The target is a response regulator from Euryarchaeota, possibly a single domain of a longer protein: MKKGGDAVNKRRVMVVEDDSAVLETVQIMLGDKYEIIPATNGEEAVKKYKMFKPDVVLMDVMMPVMDGVEATKEIKKIDPQAKIIGLTAYARKKGKELLDAGALEVVEKPFTRRQLIEVIEKYLE
The binder is a nanobody, numbered sequentially along the chain shown, and its starting sequence was: EVQLVESGGGLVQAGGSLRLSCAASGSTFGINARRWYRQAPGKQRELVASIYINGRTEYVDSVKGRFTISRDNAENTLYLQMNSLKPEDTAVYYCWDLDLDVFLAEYWGQGTQVTVSS

The site centers on a target helix carrying Ala21, Val22, Glu24, Thr25, Val26, Ile28 and Met29. Beside it lie Asp19, Glu17 and Leu87, and a loop running from Lys109 through Pro110 and Phe111 to Thr112. It is therefore a greasy surface with acidic residues along it. In the starting model, binder Arg34 and Arg35 (CDR1) formed salt bridges with target Glu24 and Asp19. Binder Tyr52 and Ile53 (CDR2) lay near Glu24, and CDR3 supplied mostly hydrophobic side chains, with Phe103 set among Val22, Val26, Met29, Leu87 and Phe111. Every structure and outcome described here was computed; none was measured in an assay.

The first candidate carried R34F. In the starting design, CDR1 residue Arg34 made a salt bridge with target Glu24 and a hydrogen bond to Thr25. The substitution was predicted to be deleterious, and the starting design remained the incumbent. Phe34 did not settle into a position that could be trusted. A likely reason is that phenylalanine has no charge to offer Glu24.

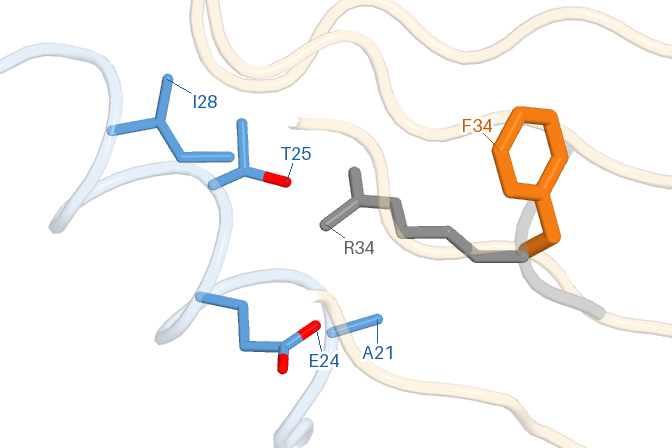
R34F beside target Ala21, Glu24, Thr25 and Ile28 (blue), with the old side chain in gray and the new one in orange, laid onto the earlier design's pose. In every panel, a dashed line is a polar contact in that particular model; a bond that most other predictions lack is treated as absent in the text.

The next candidate combined V102L + L104Y, both in CDR3. Val102 had only grazed target Pro110, Phe111 and Thr112, while Leu104 had rested against Val22 and Lys109. The modelled interface improved, and the pair was carried forward as the new incumbent. Leu102 now sat firmly against Pro110, Phe111 and Thr112. Tyr104 hydrogen-bonded to Glu17 and also contacted Val22, Lys109 and Phe111, though Leu98 lost its contact with Thr25. Larger side chains probably covered more of the loop, but the two effects cannot be separated.

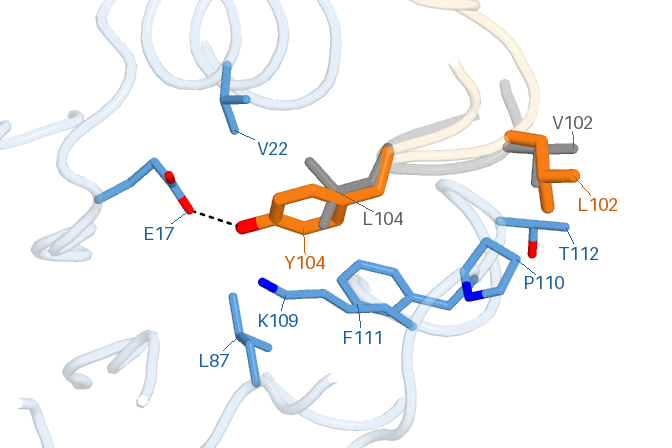
V102L and L104Y with target Glu17, Val22, Leu87, Lys109, Pro110, Phe111 and Thr112.

F103Y followed. Phe103 nestled against target Thr25, Val26, Met29 and Phe111, and its backbone hydrogen-bonded to the backbone of Phe111. Computed binding went down sharply, so the incumbent stood. The model gave Tyr103 no dependable placement. The added hydroxyl is probably unwelcome among such hydrophobic neighbors.

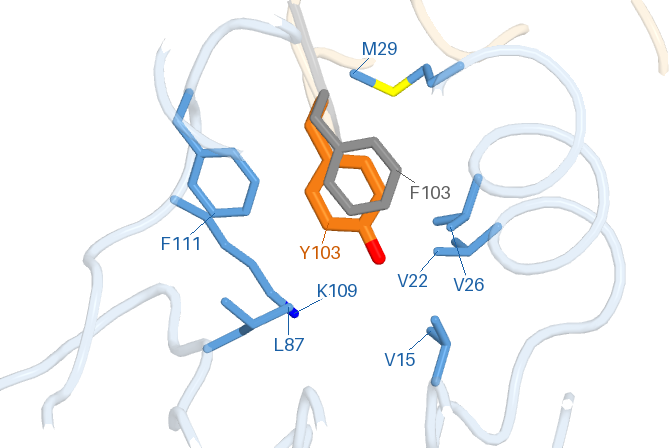
F103Y with target Val15, Val22, Val26, Met29, Leu87, Lys109 and Phe111.

Another candidate paired R34Y + D99S. In the incumbent, the Arg34 side chain hydrogen-bonded to the backbone of target Ala21 and to Thr25, and formed a salt bridge with Glu24; Asp99 in CDR3 only brushed Thr25. The pair was computed to be highly unfavorable and was not kept. Neither new residue was placed reliably. Tyrosine, like phenylalanine before it, lacks the positive charge that faced Glu24, which may explain much of the loss, although the share due to D99S is unknown.

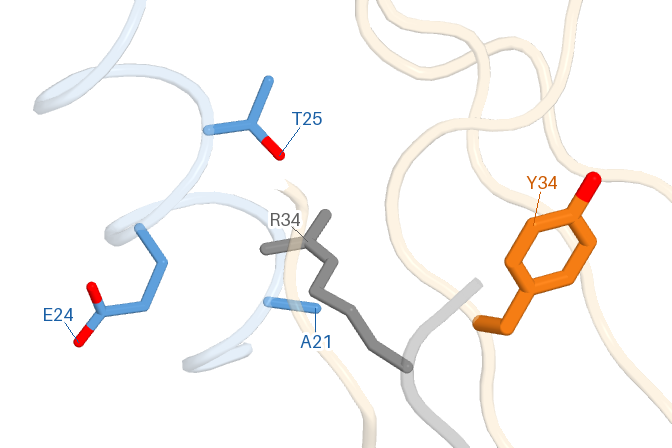
R34Y with target Ala21, Glu24 and Thr25.

Position 103 was then changed by F103L, again replacing a phenylalanine in contact with target Thr25, Val26, Met29 and Phe111. This candidate was predicted to bind more tightly and became the incumbent. Leu103 kept all those contacts, including the backbone hydrogen bond to Phe111, and added Val22; nearby, Tyr104 gained Pro110. A smaller side chain that is still fully hydrophobic seems to fit this pocket better.

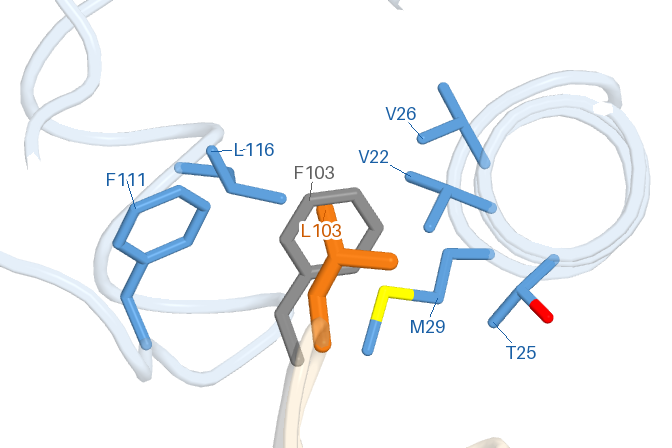
F103L with target Val22, Thr25, Val26, Met29, Phe111 and Leu116.

L100I tested a neighboring CDR3 position, where Leu100 leaned on target Thr25. The substitution was predicted to be neutral, and the incumbent was retained. Ile100 touched Ile28 instead of Thr25, while Arg34 lost its hydrogen bond to the Ala21 backbone. The two side chains are equal in size and hydrophobicity, which fits the small effect.

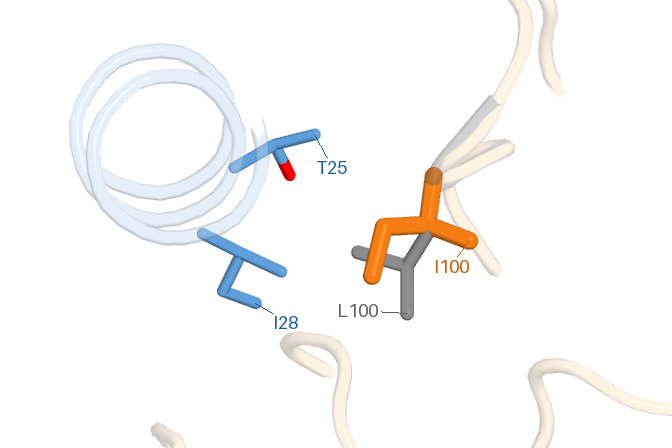
L100I with target Thr25 and Ile28.

In L103I, the residue replaced was the newly installed Leu103, which touched target Val22, Thr25, Val26, Met29 and Phe111. The modelled interface deteriorated, and Leu103 stayed. Ile103 held on to Met29, Phe111 and the backbone hydrogen bond, but lost Val22, Thr25 and Val26. Since the two residues are equally greasy, the difference is probably one of shape.

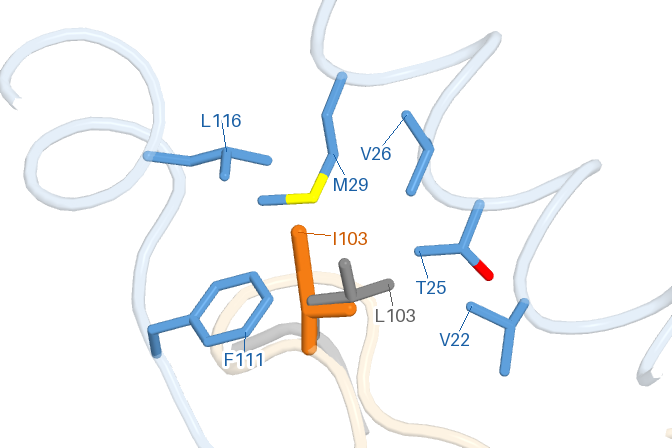
L103I with target Val22, Thr25, Val26, Met29, Phe111 and Leu116.

Three substitutions came together in Y52L + I53N + Y104L. Tyr52 rested on target Ser20 and Glu24. Ile53 contacted Glu24 and Ile28, with a backbone hydrogen bond to Glu24, and Tyr104 bonded to Glu17 while covering Val22, Lys109, Pro110 and Phe111. The candidate was predicted to bind much more weakly and was dropped. None of the three new residues had a credible position. Leucine at 104 cannot make the hydrogen bond to Glu17, one plausible contributor among several.

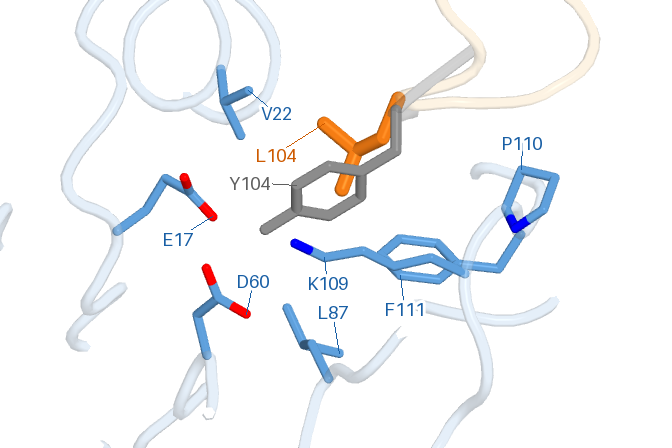
Y104L with target Glu17, Val22, Asp60, Leu87, Lys109, Pro110 and Phe111.

L98M + L103F + Y104E altered CDR3 alone. Leu98 touched target Ala21 and Val22, Leu103 filled its pocket near Val26 and Met29, and Tyr104 sat beside Glu17, Lys109 and Phe111. The combination was computed to be strongly unfavorable, leaving the incumbent in place. Again the model offered no reliable arrangement for the new side chains. Placing a negative charge near Glu17 may have hurt, but the candidate does not isolate it.

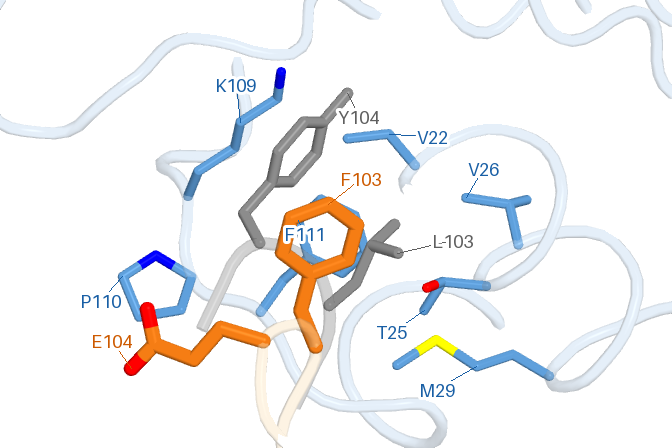
L103F and Y104E with target Val22, Thr25, Val26, Met29, Lys109, Pro110 and Phe111.

D101G + L103I joined a new substitution to one already seen. Asp101 lay at the edge of target Met29, Phe111, Thr112 and Arg113; Leu103 had the contacts described above. Computed binding went down by a large margin, and the pair was rejected. Ile103 kept only Met29 and Phe111, Gly101 still skimmed its neighbors, and Arg34 lost its bonds to Ala21, Glu24 and Thr25. L103I alone had done less damage against the same incumbent, so D101G probably added harm, perhaps by removing a negative charge near Arg113.

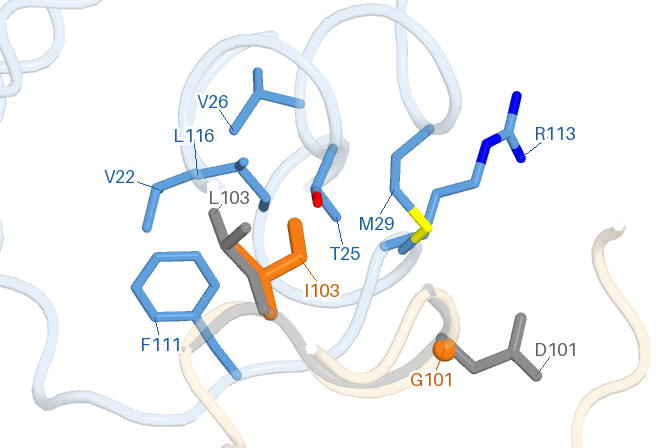
D101G and L103I with target Val22, Thr25, Val26, Met29, Phe111, Arg113 and Leu116.

N32Y + E58N + E106Q changed one residue in each CDR. Asn32, Glu58 and Glu106 had no lasting contact with the target. The trio was predicted to be beneficial and was carried forward as the incumbent. Even so, none of the new residues showed a stable contact in this model, so the contacts do not explain the gain, nor do they say which substitution mattered.

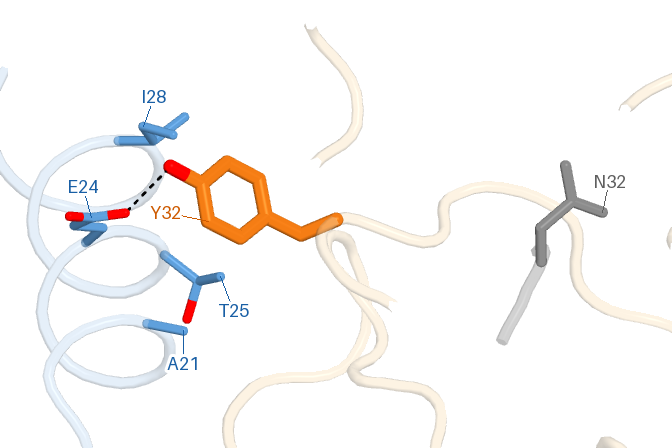
N32Y near target Ala21, Glu24, Thr25 and Ile28, with the old binder laid onto the new pose.

L100P + L103S replaced two CDR3 leucines. Leu100 touched target Thr25; Leu103 touched Thr25, Val26 and Met29 and kept its backbone hydrogen bond to Phe111. The modelled interface deteriorated severely, and both leucines were retained. Neither replacement was placed with confidence. Serine is small and polar, a poor substitute for leucine in a hydrophobic pocket, though proline may share the blame.

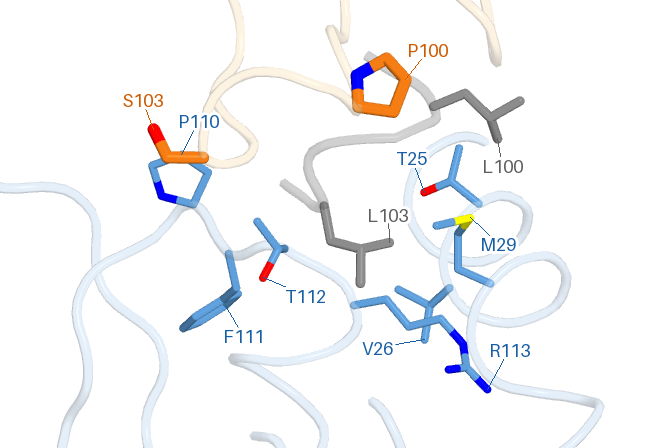
L100P and L103S with target Thr25, Val26, Met29, Pro110, Phe111, Thr112 and Arg113, laid onto the earlier design's pose.

I53S returned to CDR2, where Ile53 no longer had a persistent target contact in the current incumbent. The substitution was predicted to be highly deleterious and went no further. Curiously, Ser53 gained contact with target Glu24, including hydrogen bonds from both its backbone and its side chain. The contacts therefore leave the result unexplained, and show that an added hydrogen bond need not bring a better prediction.

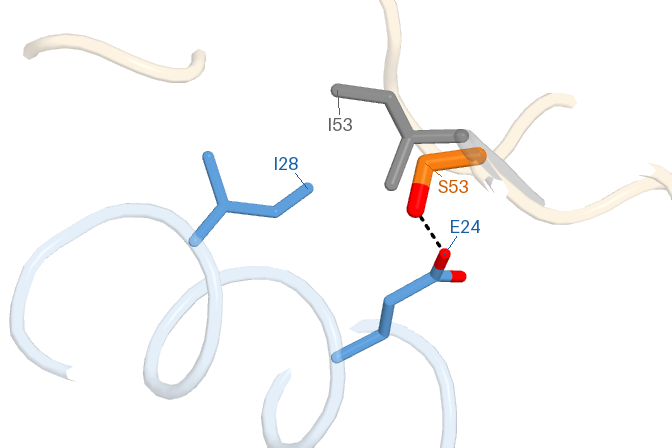
I53S with target Glu24 and Ile28, with the old binder laid onto the new pose.

Y32N + L103F + Y104L came next. Tyr32 had no stable target contact, Leu103 lay against target Thr25, Val26 and Met29, and Tyr104 covered Glu17, Val22, Lys109, Pro110 and Phe111. The candidate was predicted to bind far more weakly, so the incumbent held. No trustworthy placement emerged for the new residues. Phenylalanine's greater bulk at 103 may be part of the problem, but three simultaneous changes prevent a firm assignment.

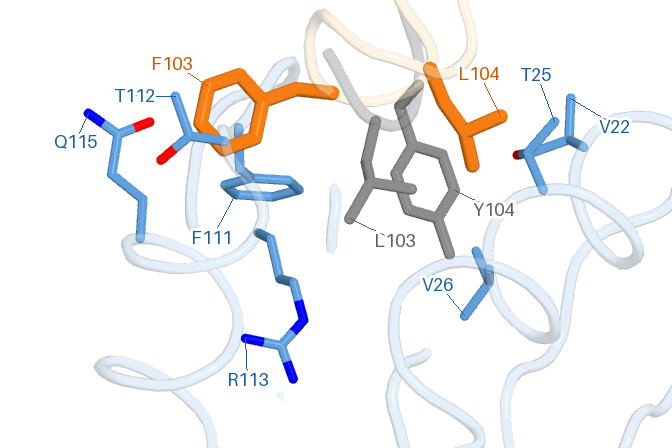
L103F and Y104L with target Val22, Thr25, Val26, Phe111, Thr112, Arg113 and Gln115, laid onto the earlier design's pose.

F29S altered a CDR1 residue, Phe29, that made no steady contact with the target. It was computed to be favorable and became the incumbent. Ser29 did not touch the target either. Elsewhere, Leu100 gained Met29 while Leu103 lost Thr25, a mixed exchange that does not clearly account for the improvement.

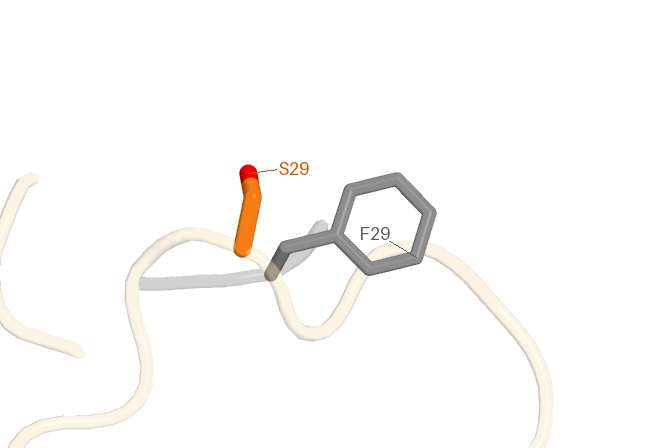
F29S, with no target residue close enough to be drawn.

I31F + R56K paired a CDR1 residue without stable target contacts, Ile31, with CDR2 residue Arg56, which formed a salt bridge with target Glu24. Computed binding fell heavily, and neither substitution was adopted. Lys56 made no steady contact, and Leu100 lost Thr25, Ile28 and Met29. Lysine keeps the positive charge, so charge alone was apparently not enough to preserve the salt bridge; any effect of I31F remains entangled with it.

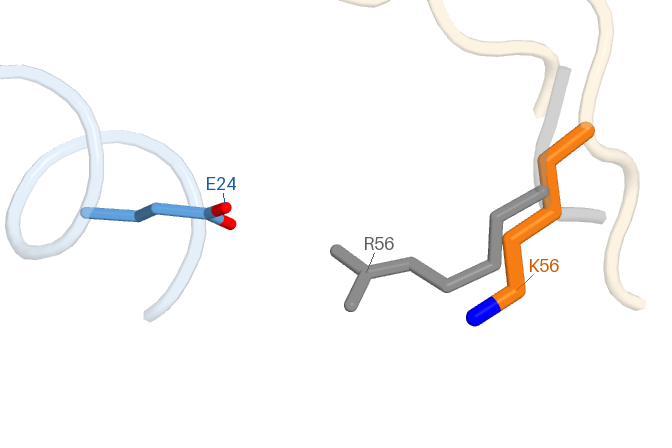
R56K with target Glu24.

The best design overall was the incumbent set by F29S, which also carried V102L, L104Y, F103L, N32Y, E58N and E106Q. It was predicted to bind far more tightly than the starting design: EVQLVESGGGLVQAGGSLRLSCAASGSTSGIYARRWYRQAPGKQRELVASIYINGRTNYVDSVKGRFTISRDNAENTLYLQMNSLKPEDTAVYYCWDLDLDLLYAQYWGQGTQVTVSS

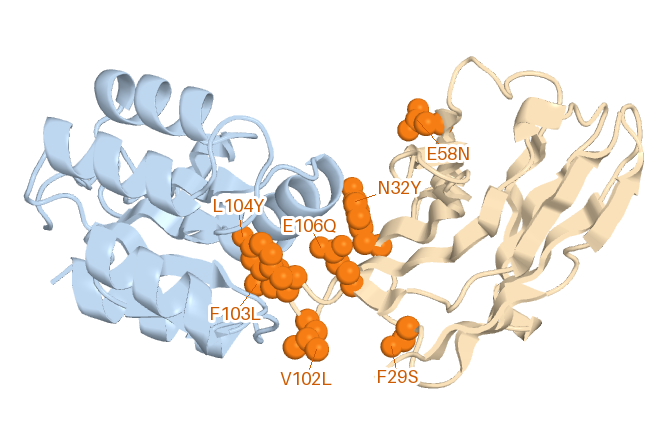
The whole final complex, with the target in pale blue, the binder in pale orange and the side chains that differ from the start as orange spheres.

For this target, the predictions favor a hydrophobic CDR3 framed by positive charge. Position 103 carries the core, against target Val26, Met29 and Leu116, and favors leucine: phenylalanine was inferior, isoleucine and tyrosine lost ground, and serine failed in combination. Leucines at 98 and 100 cover Ala21, Val22, Thr25, Ile28 and Met29; isoleucine was tolerated at 100. Leu102 and Tyr104 suit the Pro110–Phe111 loop, though they arrived together, and leucine or glutamate at 104 failed only alongside other changes.

Around this core, Arg56 pairs with Glu24 and Arg35 with Asp19; position 35 was never varied. Arg34 is best left alone, since an aromatic replacement did poorly both alone and in combination, although its contacts are not among the confident ones in the final model. There, Tyr32 reaches Glu24, Thr25 and Ile28, but its own contribution was never isolated. The main things to avoid are polar groups in the 103 pocket, loss of the arginines facing the acidic residues, and serine at 53, whose penalty the contacts do not explain. The gain from F29S is a reminder that positions away from the target can matter too.